# Mutations in a minibinder designed against a PadR family transcriptional regulator

Target, a PadR family transcriptional regulator: MPKRPSPNNDMLRGTLDMMVLRTLLNGDAHGHTIAKVIERSSEDVLEVEQGSLYPALHRLEDRGWVASYWGPSETNRRARYYRLTAAGRKQLHAEVSRWRQMSKAIALVMGDVMREGAGE

Starting binder: SKEEIKKELAILRKMLARLAQKAIKEDEKIAKLEEEGENEEEEMKSEIFFLFLMSKMIKIMKEMKKLEKQLQ

Predicted starting complex, target first:
């Protein structure tokens, strides 16, 4: 039986991929930094494990949306840095735009469910 | 049973509606931050949180679709 991510805050692969791209939009980073930014931005509800993060980085590299290189780190050891490519930037903008439109459509459809008490 | 499935669908619909309202609020916050243009870190945090909310909504919609199929 495949192991399930714990503690049940399972993330969809496509969503994690876009969170990684969004983090890299602000600047190049190594994997530890990417994970910390995502965790802090989710108010620490998400735990971004290396078992999820590095497969996401591999997928994004395979598609040409992320590239990597070796550079210096704060510990004087080489660290692998990731950067957002031009193709990755284009993909990020397209997907975020679609999801913002989808969220509005869902809110309109589901607004009647919440309407009875909401005072809208 | 079909009655249990209907009850679960009602719970999921309420959860989805609540998340959708949160996502709309976050989208409005993002638009304001983009307009002001002064806080790149906060804009990034809000966009990542929005993506997190979307991931939860997508999971709920998939579960609802699965349950609706079982009612057929």
């Amino acid at each position: 039986m495949p192991k399930r991510p714990s503690p049940n805050n399972d993330m969809l692969r496509g969503t994690l991929d876009m969170m990684v791209l969004r983090t890299l939009l602000n600047g190049d980073a190594h994997g530890h930094t990417i994970a910390k930014v995502i965790e802090r931005s989710s108010e620490d509800v998400l735990e971004v494990e290396q078992g999820s993060l590095y497969p996401a980085l591999h997928r994004l590299e395979d598609r040409g949306w992320v590239a990597s290189y070796w550079g210096p780190s704060e510990t004087n050891r080489r660290a692998r840095y990731y950067r957002l490519t031009a193709a990755g930037r284009k993909q990020l903008h397209a997907e975020v735009s679609r999801w913002r439109q989808m969220s509005k459509a869902i809110a309109l459809v589901m607004g009647d469910v919440m309407r009875e008490g909401a005072g809208e | 049973s079909k009655e249990e499935i209907k009850k679960e669908l009602a719970i999921l619909r309420k959860m989805l509606a609540r998340l959708a309202q949160k996502a709309i609020k976050e989208d409005e916050k993002i638009a304001k931050l983009e307009e002001e243009g002064e806080n790149e870190e906060e804009e990034m945090k809000s966009e990542i949180f929005f993506l997190f909310l979307m991931s939860k909504m997508i999971k709920i919609m998939k579960e609802m679709k699965k349950l609706e199929k079982q009612l057929q």

All structures and binding outcomes here are predictions from computed models of the interface, not measurements.

Round 1. A10Y placed a tyrosine on binder helix 1, where the alanine had no stable contact with the target. Predicted binding was essentially unchanged, and the starting design remained the baseline. The tyrosine also found no lasting partner, suggesting that this position lay outside the binding surface.

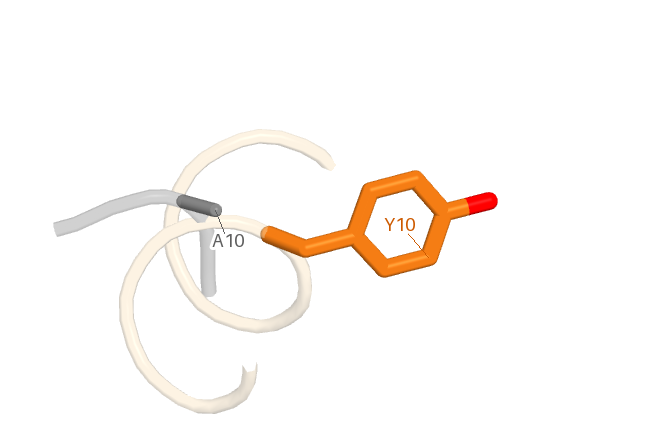
A10Y, with the old side chain gray and the new one orange; target residues, blue in close-ups, are too distant to appear here. The close-ups each come from a single predicted structure, whose polar contacts are dashed; some don't hold up in repeat predictions, and the text doesn't count them.

Round 2. K45R/F52V altered helix 2, where K45 had touched target S41 and F52 had rested against target S42, V45 and L46. The pair was predicted to be tolerated, with no gain, and was not kept. R45 still met target S41, V52 contacted target M19, S42 and L46, and binder F49 reached target S42. An aromatic ring at position 52 therefore appeared dispensable.

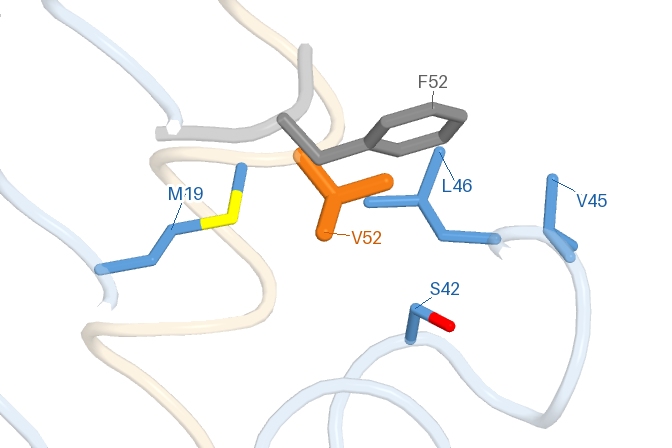
F52V with target M19, S42, V45 and L46.

Round 3. R13Y/E47K replaced a helix 1 arginine that lay against target M110 and a helix 2 glutamate that formed a salt bridge with target R22. Predicted binding was far weaker than for the baseline. The binder could not be placed reliably, so its new contacts were unknown. A lysine facing target R22 would plausibly turn attraction into repulsion, although the tyrosine may also have contributed.

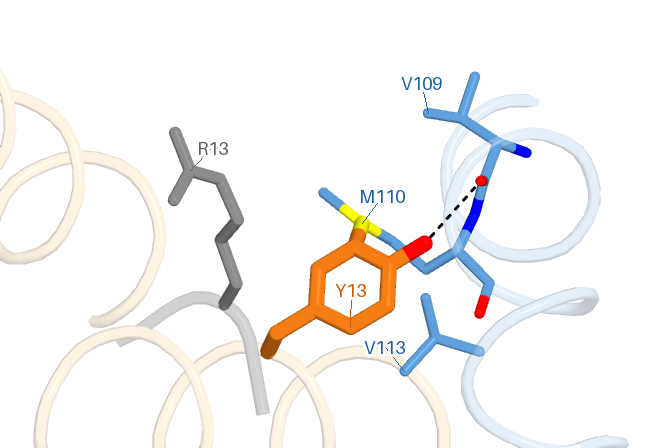
R13Y with target V109, M110 and V113.

Round 4. D27R/F50L changed one residue on each helix. D27 had formed salt bridges with target R100 and K104, and F50 had packed against target W99, R100 and S103. The combination was predicted to be severely damaging. No trustworthy bound arrangement emerged. Charge repulsion at position 27 and loss of the aromatic ring at position 50 were both possible causes.

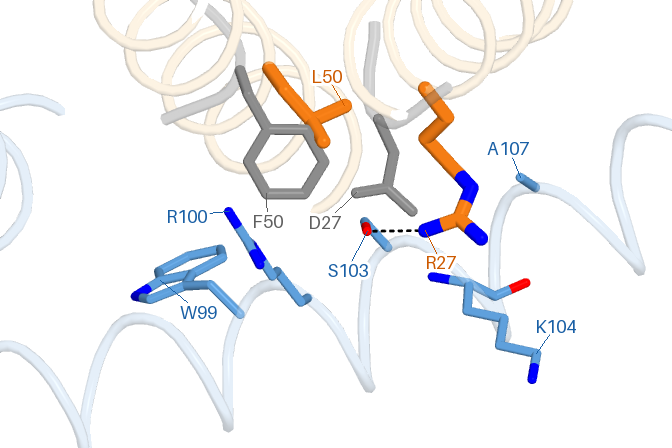
D27R/F50L with target W99, R100, S103, K104 and A107.

Round 5. M54D/M57S substituted polar residues for two helix 2 methionines, the first touching target W99, M102 and S103 and the second target I106. Predicted binding weakened. D54 retained only target W99, to which it formed a hydrogen bond, and S57 had no persistent contact. The salt bridge from binder E34 to target R100 also disappeared. The hydrogen bond probably could not offset lost nonpolar packing and a charge placed in a largely hydrophobic patch.

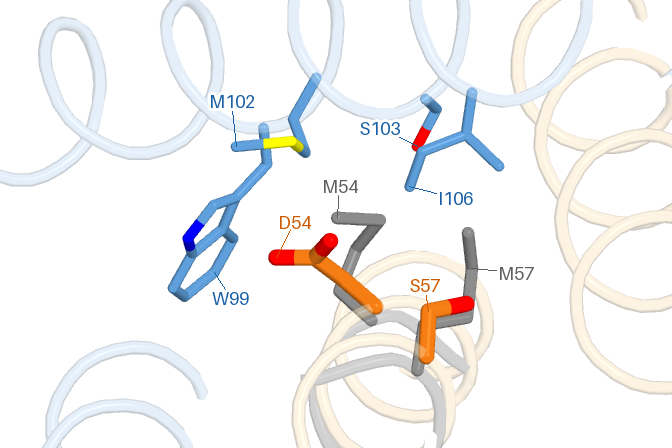
M54D/M57S with target W99, M102, S103 and I106.

Round 6. K45E/F52S reversed the charge beside target S41 and removed the ring lying against target S42, V45 and L46. This was predicted to be advantageous and became the baseline. E45 and nearby binder E41 both gained salt bridges with target R40. S52 kept the phenylalanine's partners, while binder F49 and L53 reached target V45. Better charge pairing was a likely explanation, and the small serine may have let the helix settle closer, but the two effects were not separated.

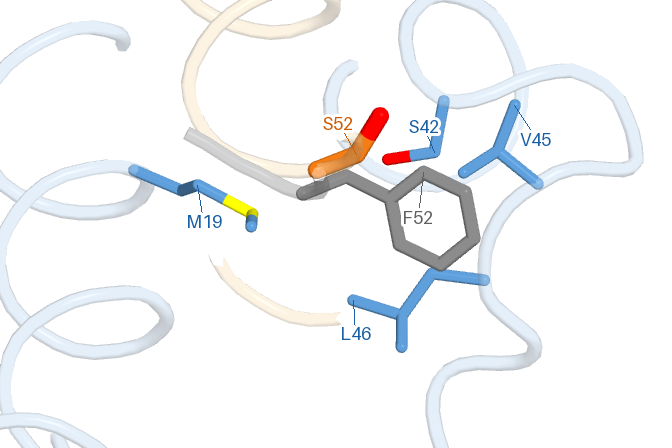
F52S with target M19, S42, V45 and L46.

Round 7. S55R/I58F/K65G changed the later part of helix 2. In the baseline, S55 had hydrogen-bonded to target T15 and touched target L46, I58 had contacted target M11, L12 and W99, and K65 had no regular partner. Predicted binding was stronger, and all three mutations were carried forward. R55 hydrogen-bonded to target T15 and the backbone of target L12, and lay against target M19. F58 packed among target M11, T15, W99 and M102. Salt bridges also appeared from binder E47 to target R100 and from binder K56 to target D44. The arginine's reach and the ring's broad nonpolar surface plausibly filled this region better, though no mutation was tested alone.

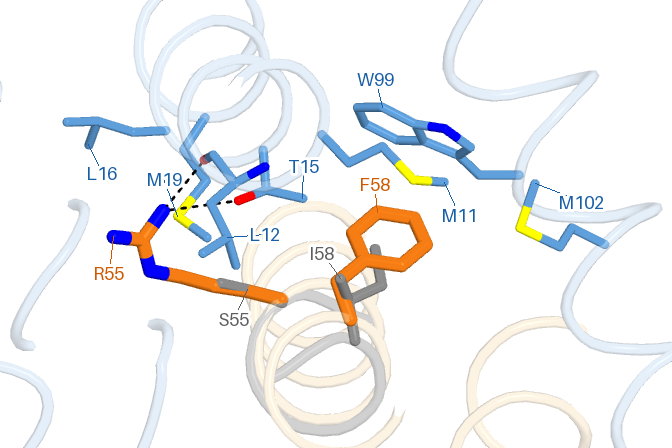
S55R/I58F with target M11, L12, T15, L16, M19, W99 and M102.

Round 8. A17L/M54L introduced leucines at a helix 1 alanine facing target M110 and M114 and at the methionine contacting target W99 and M102. Predicted binding fell sharply. The modelled placement was too uncertain to assign contacts. Crowding at position 17, where a small alanine would allow close approach of the helices, was one possibility, and a poor leucine fit at position 54 was another.

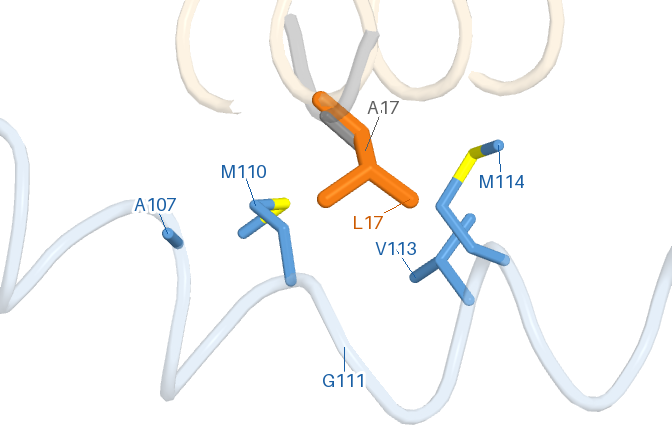
A17L, superimposed on the earlier design's pose, with target A107, M110, G111, V113 and M114.

Round 9. A17D/F49Y/F58Y put a charge beside target M110 and M114 and added hydroxyls to two helix 2 rings. F49 had touched target S42 and E43, and F58 target M11, T15, W99 and M102. The set was predicted to be highly damaging. D17 and Y49 kept their neighbours, the latter adding target V45, but Y58 met only target M11 and L12. Binder L16 and A20 both lost target I106. Polar groups at positions 17 and 58 probably suited their methionine-rich surroundings poorly.

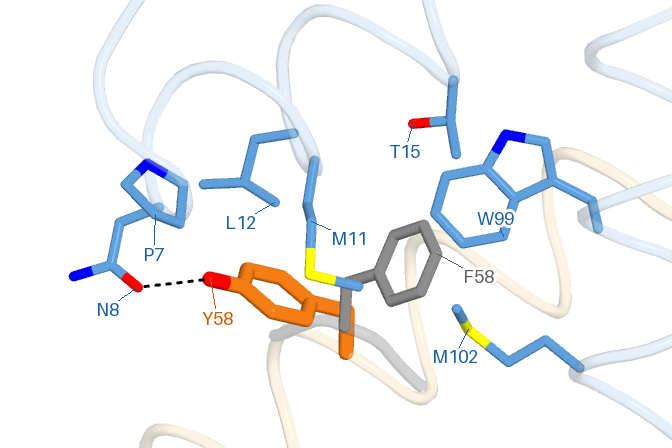
F58Y with target P7, N8, M11, L12, T15, W99 and M102.

Round 10. E34H/F58R/M61Q replaced a helix 1 glutamate paired with target R100, the ring lodged among target M11, T15, W99 and M102, and a helix 2 methionine that grazed target I106. Much weaker binding was predicted. None of the new side chains held a stable target contact, and binder K56, K59 and K62 lost interactions with target D44, L12 and N8, respectively. Exchanging a hydrophobic anchor for a charge may have loosened this end of helix 2, with the missing E34 salt bridge a possible further cost.

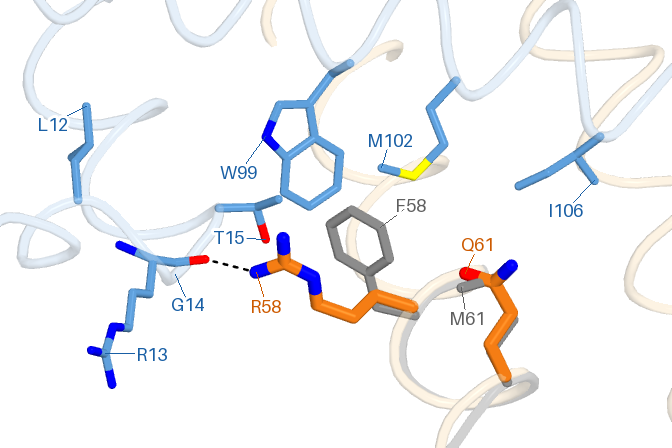
F58R/M61Q with target L12, R13, G14, T15, W99, M102 and I106.

Round 11. L51M changed a single residue in the middle of helix 2, where leucine had packed against target M18, M19 and W99. The mutation was predicted to be advantageous and entered the baseline. Methionine kept those partners and also reached target R22, although a few contacts elsewhere lapsed. Its longer, unbranched side chain probably conformed better to this hydrophobic site.

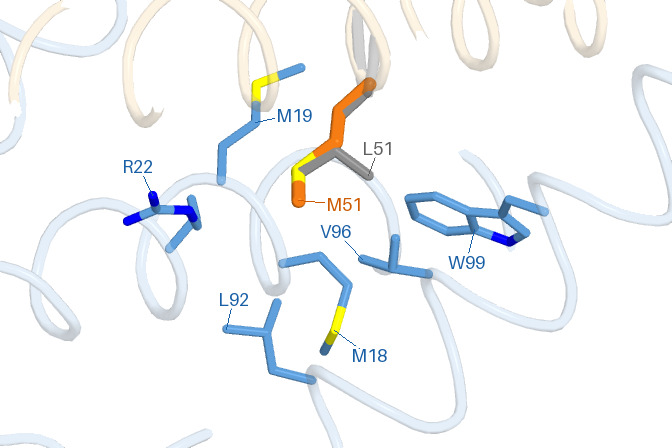
L51M with target M18, M19, R22, L92, V96 and W99.

Round 12. R55Q/K59F exchanged the arginine that hydrogen-bonded to target T15 and the L12 backbone, along with a lysine one turn away that leaned on target L12. Binding was predicted to be weaker. Q55 touched only target T15, without the hydrogen bonds, and F59 did not engage the target. Glutamine was probably too short to replace the arginine, and the added ring supplied no compensating packing of its own.

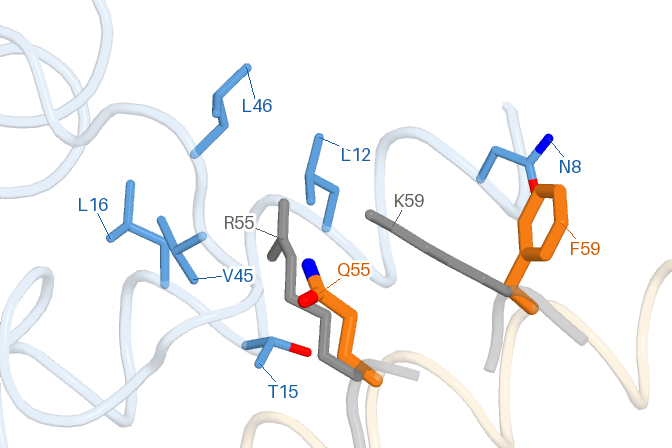
R55Q/K59F with target N8, L12, T15, L16, V45 and L46.

Round 13. F50Y/R55W/F58V altered three helix 2 positions. F50 had contacted target W99 and R100, R55 target L12, T15 and L46, and F58 target M11, T15, W99 and M102. The predicted damage was large. Y50 traded its packing for a hydrogen bond to target S103, W55 kept the arginine's neighbours but not its hydrogen bonds, and V58 reached only target M11 and L12. Withdrawing both rings from target W99 likely added to the cost of the polar interactions lost at position 55.

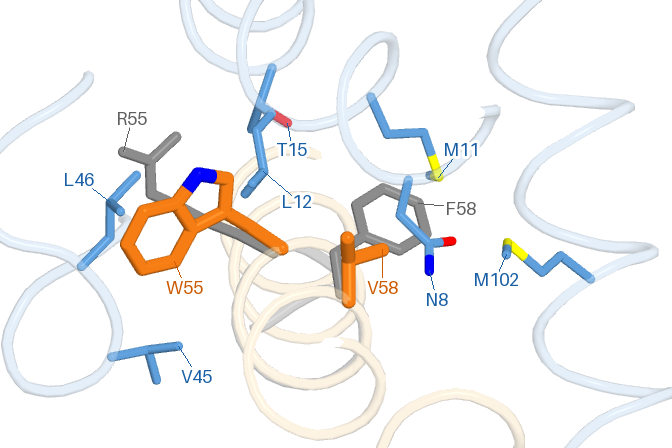
R55W/F58V with target N8, M11, L12, T15, V45, L46 and M102.

Round 14. F50D replaced only the ring lying against target W99 and R100. It was predicted to be severely damaging. No dependable complex was obtained, so the aspartate's contacts could not be read. The result suggested that this site needed a large nonpolar surface, for which a short acidic side chain was no substitute even beside target R100.

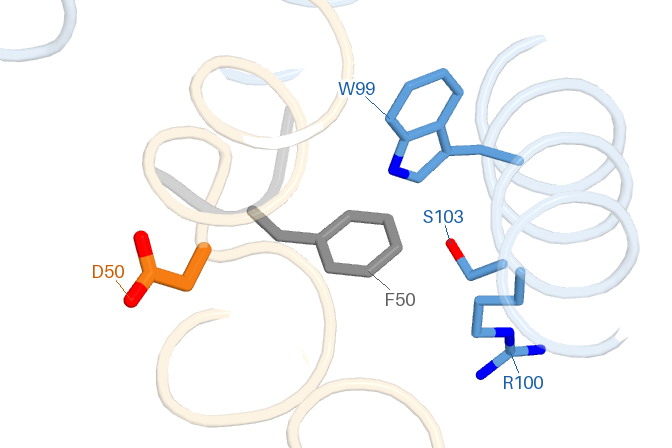
F50D with target W99, R100 and S103.

Round 15. E40K/M54V changed a glutamate early in helix 2, linked to target N26 by a backbone hydrogen bond, and the methionine touching target W99 and M102. Predicted binding strengthened, and the variant became the baseline. K40 preserved the hydrogen bond, V54 touched only target W99, and binder M57 lost target I106. These contacts did not explain the gain.

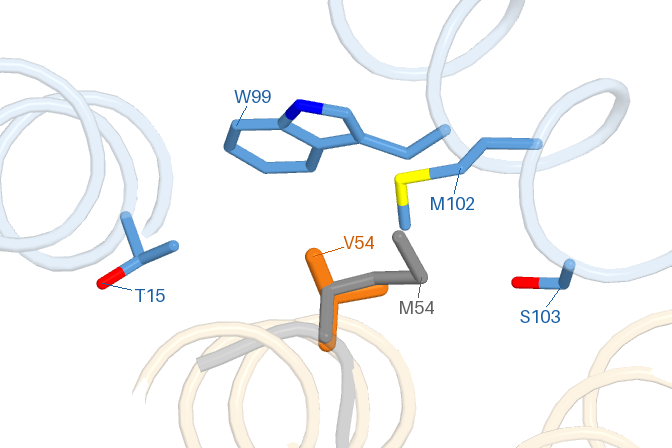
M54V with target T15, W99, M102 and S103.

Round 16. I11K/R13Y/A31Q altered helix 1, where R13 had only brushed target M110 and the other two residues had no consistent partners. Far weaker binding was predicted. Y13 packed against target M110, while K11 and Q31 remained unengaged. Binder K56 lost its salt bridge with target E43 and its packing against target D44, and binder E34 gained a salt bridge with target R100. The local contacts offered no clear reason for so large a decline.

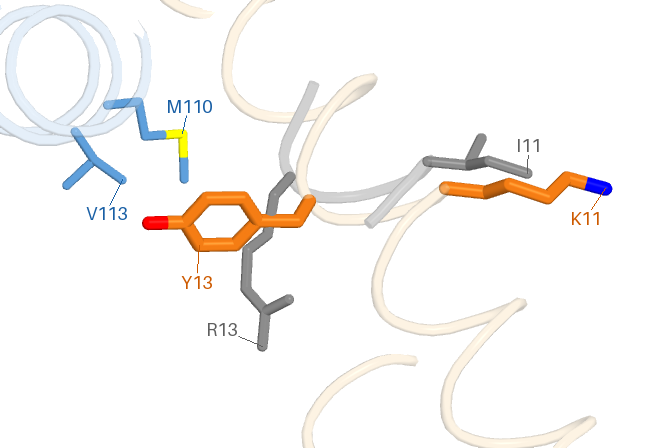
I11K/R13Y with target M110 and V113.

Round 17. R13Y/A17L/K62G replaced two helix 1 residues beside target M110, which R13 had touched only lightly, and a helix 2 lysine resting on target N8. Together they were predicted to be strongly damaging. Y13 met target M110, L17 contacted target A107, M110, G111 and M114, and G62 scarcely reached target N8. The added contacts may have reflected crowding of helix 1, and glycine may have made helix 2 less stable.

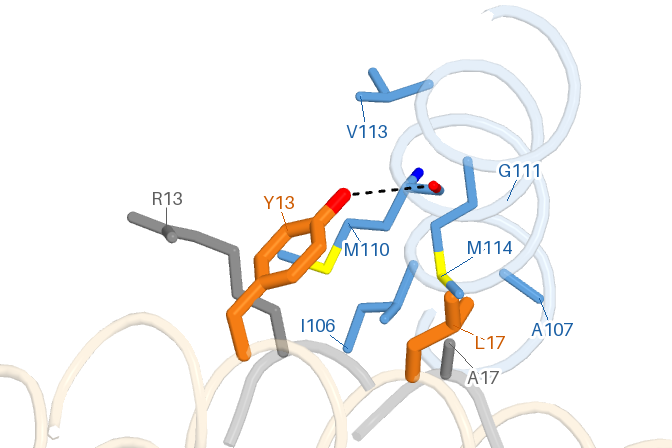
R13Y/A17L with target I106, A107, M110, G111, V113 and M114.

The best design was the baseline established in round 15, carrying E40K/K45E/L51M/F52S/M54V/S55R/I58F/K65G. Its predicted binding was far stronger than that of the starting design, and its interface was modelled with confidence.

Final sequence: SKEEIKKELAILRKMLARLAQKAIKEDEKIAKLEEEGENKEEEMESEIFFMSLVRKMFKIMKEMGKLEKQLQ

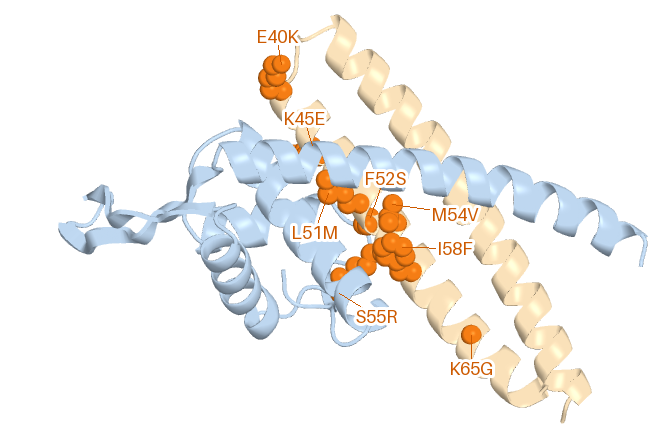
The whole final complex, with the target pale blue, the binder pale orange and side chains that differ from the start shown as orange spheres.

Overall, the predictions favored a hydrophobic core on binder helix 2. Phenylalanines at positions 50 and 58, methionine at 51 and a nonpolar residue such as valine at 54 gathered around target W99, while binder M44, I48 and M51 covered the region around target M19 and R22. Single mutations supported F50 and M51 directly; the other preferences were inferred from combined mutations or modelled contacts.

Around this core, the models favored arginine at binder position 55 for hydrogen bonds to target L12 and T15, and accepted a small residue at 52. Complementary charges lined the edges: binder D27 faced target R100, binder E41 and E45 faced target R40, binder E47 faced target R22, and binder K56 faced target E43 and D44. On helix 1, small A17 and A20 lay close against the target stretch from I106 to M110. The predictions argued against charged residues at binder positions 50, 54 and 58, smaller or hydroxylated replacements for F50 and F58, loss of the R55 hydrogen bonds, and positive charge at 27 or 47. Tyrosine at 13 and leucine or aspartate at 17 were never tested alone, but every variant carrying one was predicted to bind far more weakly.